# Mutations in a minibinder designed against a Brevundimonas Tat pathway signal protein

Target, a Tat pathway signal protein from Brevundimonas: MDRRQMITGLWASSCLMAAAPAAYAGPKAEGGSSAGGQLRMALTNATVLRRTGRRGVMSVESTLDIADGALFERAKLSQPRLNAAFNEAIQLYASRMLPHAVPDLNAITATLQRATDCVLGRAGAKVLLGTVMVT

Starting binder, 71 residues: DSLYERIARLFRRLYRRAPSAGLRARFRALFDPSDDRRYRLKPLFDPDDHVVFAVVDPDGEVVAVAARRRA

The two are predicted to dock like this:
Amino acid sequence: MDRRQMITGLWASSCLMAAAPAAYAGPKAEGGSSAGGQLRMALTNATVLRRTGRRGVMSVESTLDIADGALFERAKLSQPRLNAAFNEAIQLYASRMLPHAVPDLNAITATLQRATDCVLGRAGAKVLLGTVMVT
Amino acid sequence: DSLYERIARLFRRLYRRAPSAGLRARFRALFDPSDDRRYRLKPLFDPDDHVVFAVVDPDGEVVAVAARRRA
């Protein structure tokens, strides 16, 4: 058995652990459960390579819009893990940007949405971008 | 609120939320409400679903590029 064969398995295992807690979370909510809400995420920053090889910073503002009250509470409790996953996703995106490219908001939304669903173990928390800025 | 005022609030927000002294200094250098420097906004690109613009200092230098979704 090769302990290194599961790099993607380790990531999938992390997603499965998040999914299991969400699926296992106690009694089902009735129609009278707590309200959802919006969760402002920590500012996400990453280094980008500018056109002349100079380093810049990409800053991403985002919010989670969550209709389900139980998922909203779980997202609040998961913020450190969400922040870490957002940092990793944005650092990867930034590392692959061409030096003079403008940020692709659709691609950024998609990668943050995947990270959100993975951490929370389900869909239902919609990523909304604020401003994306390269300085 | 003018677009200029929105950008000023954005820079102040970035300054306050910066995780390090170096990043705080970077954001303060770009825009500081107590500074009498004047920044202009220059549209660069206006695709169907978002707006891209430059923040330009008084010397004409682009100090930032920003994008956000069209409302």
């Amino acid at each position: 058995m090769d302990r290194r064969q599961m790099i993607t398995g380790l990531w999938a295992s992390s997603c499965l652990m998040a999914a299991a807690p969400a699926a296992y979370a106690g009694p089902k909510a009735e129609g009278g459960s707590s309200a959802g809400g919006q969760l402002r995420m920590a500012l996400t920053n990453a280094t980008v390579l500018r056109r002349t090889g100079r380093r810049g910073v990409m800053s991403v503002e985002s919010t989670l819009d969550i209709a389900d009250g139980a998922l909203f509470e779980r997202a609040k409790l998961s913020q450190p893990r969400l922040n870490a996953a957002f940092n990793e996703a944005i650092q990867l995106y930034a590392s692959r940007m061409l030096p003079h490219a403008v940020p692709d908001l659709n691609a950024i939304t998609a990668t943050l949405q995947r990270a959100t669903d993975c951490v929370l173990g389900r869909a239902g928390a919609k990523v909304l971008l604020g401003t994306v800025m390269v300085t | 609120d003018s677009l200029y005022e929105r950008i000023a609030r954005l820079f102040r927000r970035l300054y306050r939320r910066a995780p390090s002294a170096g990043l705080r200094a970077r954001f303060r250098a770009l825009f500081d409400p107590s500074d009498d420097r004047r920044y202009r906004l220059k549209p660069l690109f206006d695709p169907d679903d978002h707006v891209v613009f430059a923040v330009v200092d008084p010397d004409g230098e682009v100090v930032a590029v920003a994008a956000r979704r069209r409302a």

The site centres on the target strand from Leu129 to Thr135. On one side lie Leu43, Val57 and Glu61; on the other, a loop containing Val102 and Asp104 leads into a helix bearing Leu105, Asn106 and Thr109. The binder pairs its third strand with the central target strand and lays two helices alongside.

Nothing here is measured in a laboratory: all structures and effects are computational predictions. Each mutant is made from, and compared with, the best design so far.

## Glutamate in place of Leu14

Following this mutation, the binder is predicted to bind more weakly. Leu14, in the first helix, packs against target Leu43 and Met133. The mutant has no reliable pose, but a charge probably suits this nonpolar patch poorly.

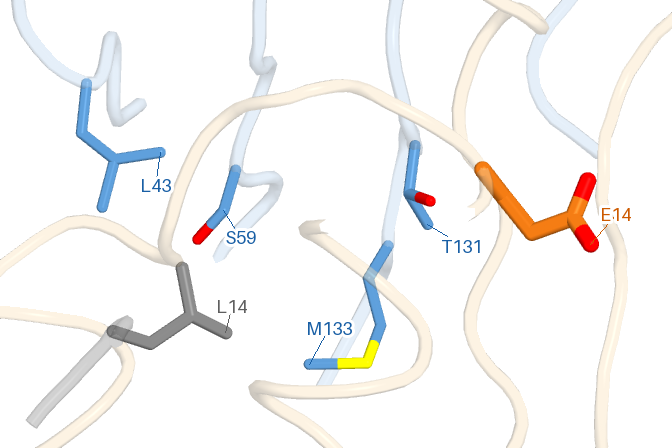
Glutamate in place of Leu14, overlaid on the earlier pose near target Leu43 and Met133, with the old side chain gray, the new one orange and target residues blue. In every panel, a dashed line is a polar contact in that particular model; a bond that most other predictions lack is treated as absent in the text.

## Arginine in place of Leu10

Modelled binding moves downward with arginine here. One helical turn from position 14, Leu10 rests on target Thr131 and Met133. The mutant cannot be placed with confidence; losing that hydrophobic packing is a plausible cause.

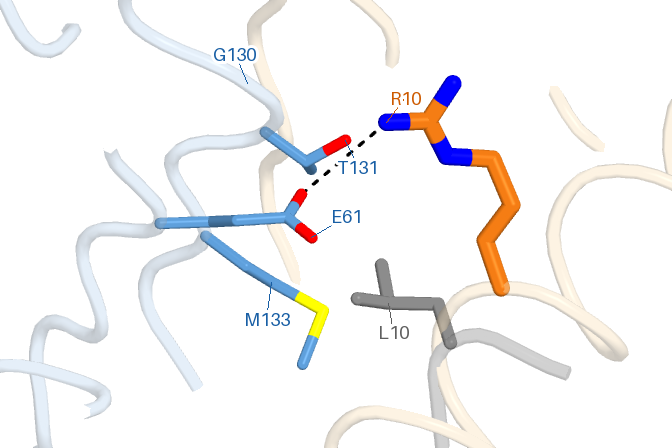
Arginine in place of Leu10, with target Thr131 and Met133.

## Aspartate in place of Ala67

Predicted affinity is greatly reduced. Ala67, in the third strand, touches target Leu105 and forms a backbone hydrogen bond with target Val132. No dependable pose emerges, perhaps because a carboxylate is costly to bury beside the paired strands.

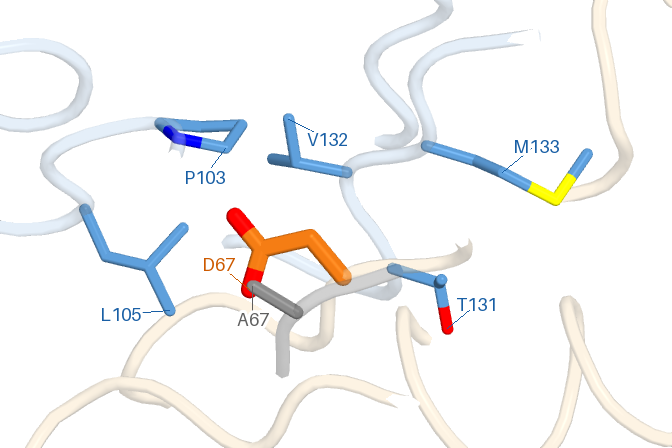
Aspartate in place of Ala67, overlaid on the earlier pose near target Leu105 and Val132.

## Tyrosine in place of Arg69

This mutation is likely an improvement in predicted binding. Further along the third strand, Arg69 packs on target Leu105 and hydrogen-bonds to its backbone and to target Asn106 and Thr109. Tyrosine keeps these contacts and also reaches target Leu129, suggesting that a ring with a hydroxyl suits this partly polar, partly hydrophobic surface. Tyr69 is carried forward.

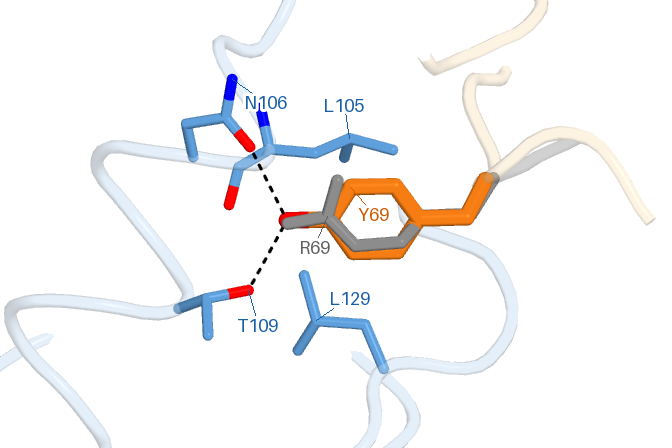
Tyrosine in place of Arg69, with target Leu105, Asn106, Thr109 and Leu129.

## Leucine in place of Val63

With leucine here, the binder is expected to bind more weakly. Val63, in the third strand, only grazes target Val134 and Thr135, and leucine adds just a faint contact with target Arg50. The pose shifts, and binder Leu10 and Phe11 leave target Met133, but the local contacts do not explain why.

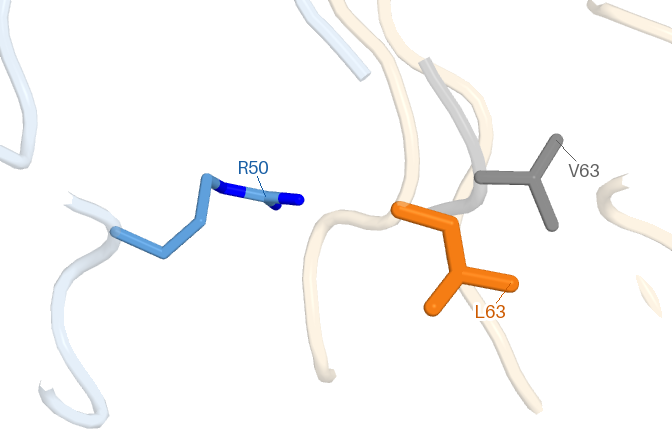
Leucine in place of Val63, with target Arg50.

## Lysine in place of Arg13

Computed binding declines. Arg13, in the first helix, packs against target Glu61 and forms a salt bridge with it. Lysine keeps the bridge but loses the packing and sits near the like-charged target Arg40, which may account for the drop. Binder Asp49 also loses its hydrogen bond to target Asn106.

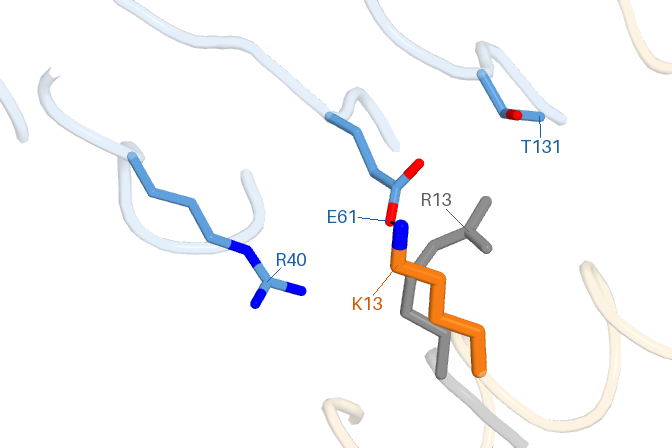
Lysine in place of Arg13, with target Arg40 and Glu61.

## Isoleucine in place of Leu30

Affinity is predicted to be reduced. Both side chains pack on target Thr135 from the second helix, but the pose shifts. Binder Ser20 and Arg26 gain hydrogen bonds to target Glu61 and Ser59, respectively, while binder Leu10 and Phe11 lose packing on the central strand. Isoleucine, equally bulky but branched nearer the backbone, may fit awkwardly.

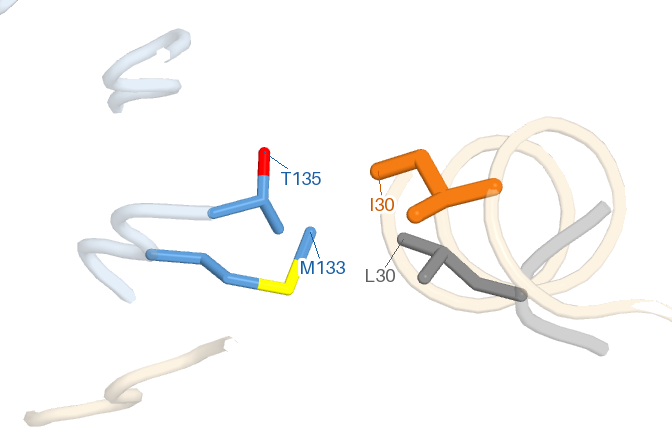
Isoleucine in place of Leu30, with target Met133 and Thr135.

## Proline in place of Ala67

Proline is likely a major setback for predicted binding. The mutant has no trustworthy pose. Proline lacks an amide hydrogen and distorts strands, so it presumably disrupts the pairing of Ala67 with target Val132.

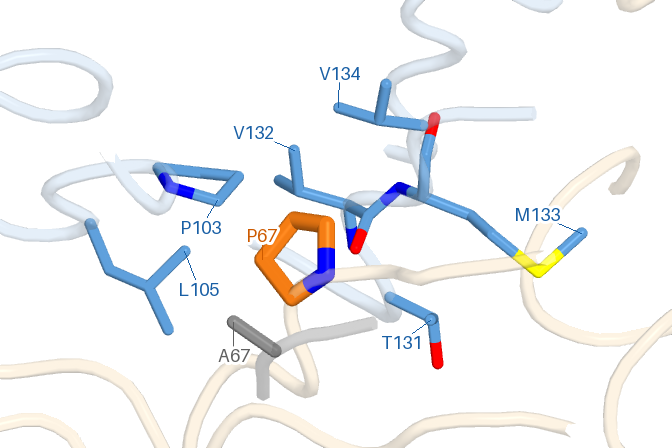
Proline in place of Ala67, overlaid on the earlier pose near target Leu105 and Val132.

## Proline in place of Leu10

Following this change, modelled binding is weaker. Leucine covers target Thr131 and Met133, whereas proline merely brushes Thr131 and may disturb the helix. As with arginine, removing leucine's packing appears costly in this pose.

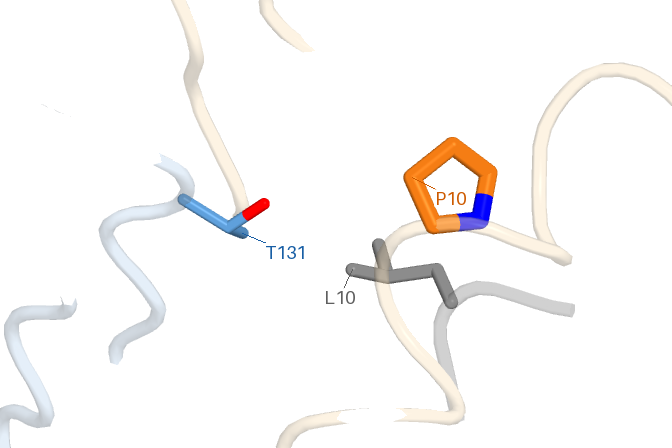
Proline in place of Leu10 near target Thr131, with the old binder overlaid on the new pose.

## Serine in place of Arg26

Predicted binding moves sharply downward. From the second helix, Arg26 lies on target Val57 and hydrogen-bonds to target Thr135, including its backbone. Serine is probably too short to do either, and no convincing pose is found, even though the mutation removes a positive charge near target Arg50.

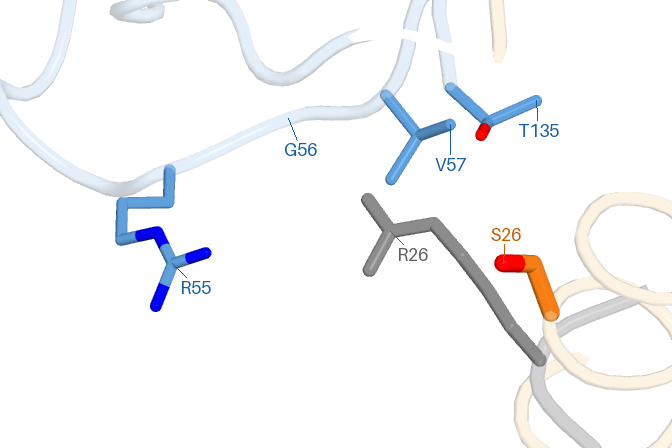
Serine in place of Arg26, overlaid on the earlier pose near target Val57 and Thr135.

## Alanine in place of Leu30

Computed affinity is greatly improved. Alanine still touches target Thr135, and the pose shifts. Binder Phe11 moves from target Met133 to Thr131, binder Ser20 and Leu23 engage target Glu61, and binder Leu10 loses its packing.

Isoleucine causes some of the same changes, so the shift alone cannot explain the gain. The smaller side chain may let the second helix settle more comfortably. Ala30 is carried forward.

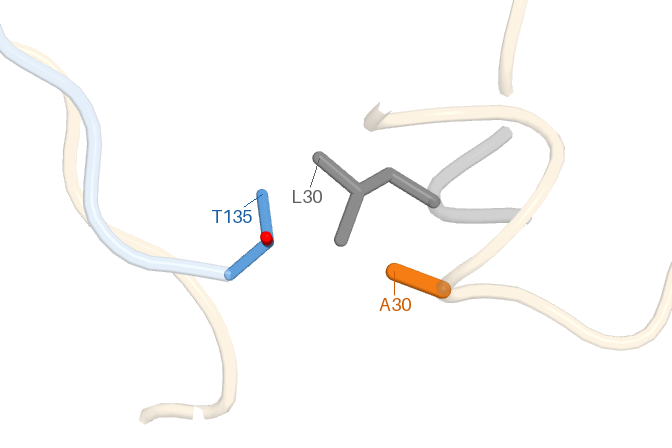
Alanine in place of Leu30 near target Thr135, with the old binder overlaid on the new pose.

## Threonine in place of Val65

This mutation is likely a setback, according to the prediction. Both residues make the third strand's backbone hydrogen bond to target Val134. A salt bridge between binder Glu61 and target Arg51 disappears, but nothing at position 65 itself explains the result.

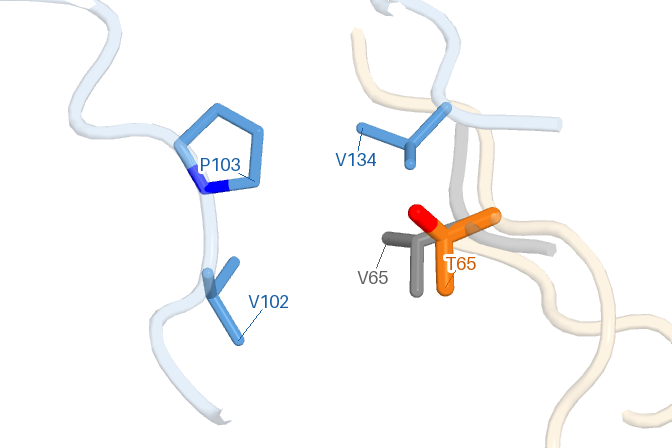
Threonine in place of Val65, with target Val102, Pro103 and Val134.

## Aspartate in place of Gly22, glutamate in place of His50 and threonine in place of Val65

Following these three mutations, the binder is predicted to bind far more weakly. In the second helix, Asp22 packs on target Leu43, which glycine hardly reaches. In the second strand, Glu50 touches target Leu105 as histidine does, and Thr65 stays paired with target Val134. Two acids beside leucines could be unfavorable, but this mutant cannot apportion the loss.

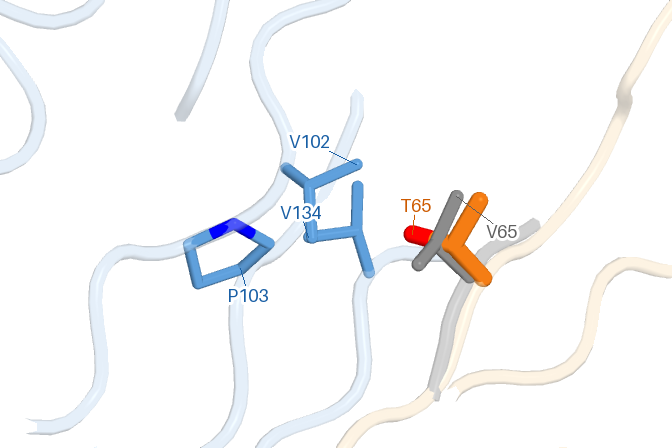
Threonine in place of Val65 in this triple mutant, with target Val102, Pro103 and Val134.

## Leucine in place of Phe27, threonine in place of Val65 and valine in place of Ala66

Modelled binding moves upward with this combination. In the second helix, Leu27 keeps phenylalanine's contact with target Met133 but gives up target Thr135. Val66 packs on that methionine, which alanine only skims, and Thr65 preserves the strand pairing.

Since Thr65 alone is unfavorable, the gain plausibly reflects repacking around target Met133, although neither of the other mutations is tested separately. All three are carried forward.

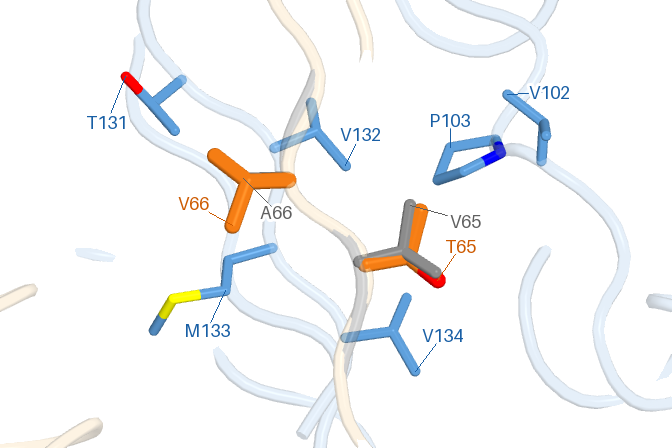
Threonine in place of Val65 and valine in place of Ala66, with target Val132, Met133 and Val134.

## Glutamate in place of His50

Predicted affinity falls steeply. Like histidine, glutamate packs on target Leu105 and hydrogen-bonds to its backbone, but it brings a negative charge close to target Asp104. Binder Ser20 and Leu23 leave target Glu61 as the pose shifts. An acid seems ill suited here, which may also explain much of the loss in the mutant containing Asp22.

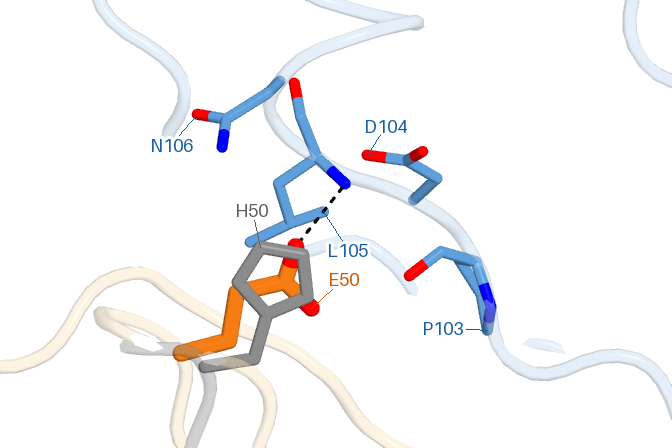
Glutamate in place of His50, with target Asp104 and Leu105.

## Phenylalanine in place of Leu3, glutamate in place of His50 and leucine in place of Val63

Together, these are likely a severe setback for computed binding. Position 3, in the first helix, makes no stable target contact with either residue, and position 63 remains peripheral. Glu50 touches target Leu105 without the backbone hydrogen bond. The pose shifts as it does with Glu50 alone, making that mutation the likeliest cause.

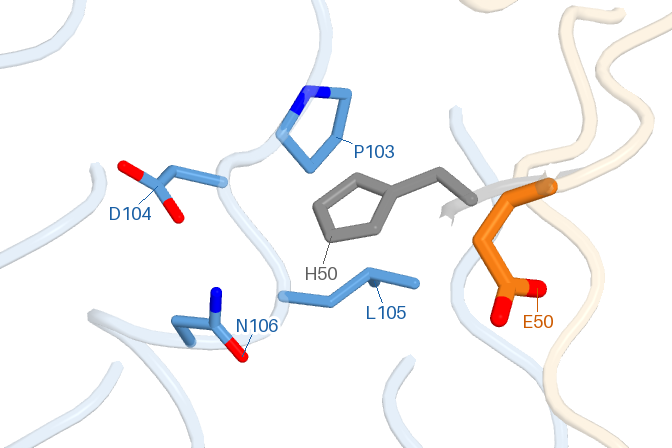
Glutamate in place of His50 in this triple mutant, with target Asp104 and Leu105.

## Glutamine in place of Tyr69

With glutamine here, the binder is expected to bind much more weakly. It keeps the packing on target Leu105 but loses target Leu129 and all of tyrosine's hydrogen bonds to target Leu105, Asn106 and Thr109. The pose also shifts. Glutamine probably lacks the reach that arginine and tyrosine share.

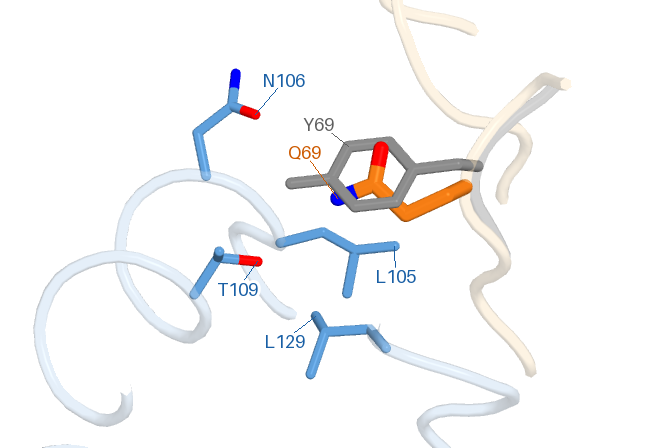
Glutamine in place of Tyr69, with target Leu105, Asn106, Thr109 and Leu129.

## The final design

The best design overall carries Leu27, Ala30, Thr65, Val66 and Tyr69. Its interface is modelled with confidence, and it is predicted to bind far better than the starting binder.

Final sequence: DSLYERIARLFRRLYRRAPSAGLRARLRAAFDPSDDRRYRLKPLFDPDDHVVFAVVDPDGEVVATVARYRA

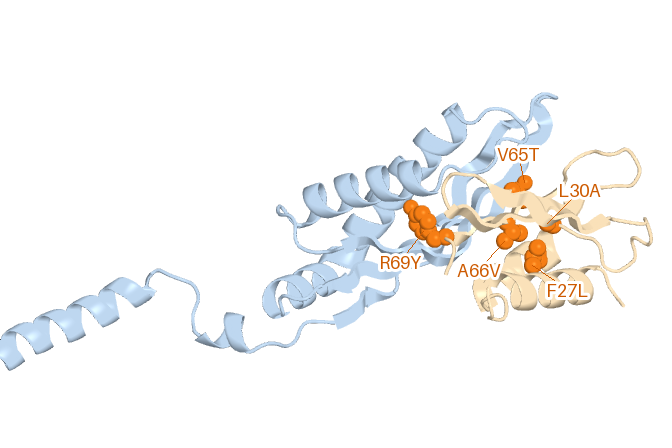
The final complex, with the target pale blue, the binder pale orange and side chains that differ from the start as orange spheres.

## What the predictions favor against this target

The predictions favor an intact binder strand, paired through positions 65 and 67 with target Val134 and Val132. Alanine suits position 67, whereas aspartate and proline do not. Against the target helix, position 69 prefers a long side chain that both packs and hydrogen-bonds, with tyrosine the best of those tried. Position 50 favors histidine over an acid near target Asp104.

Around target Met133, the favored design places hydrophobic binder residues Leu23, Leu27 and Val66. It also keeps the long Arg26 over target Val57 and a small alanine at position 30 against target Thr135, where leucine and isoleucine fare worse.

In the earlier pose, the predictions also favor binder Leu10, Arg13 and Leu14, although none is among the final design's main contacts. They argue against putting charges on the target's hydrophobic patches, prolines in contacting helices or strands, or leucine in place of binder Val63.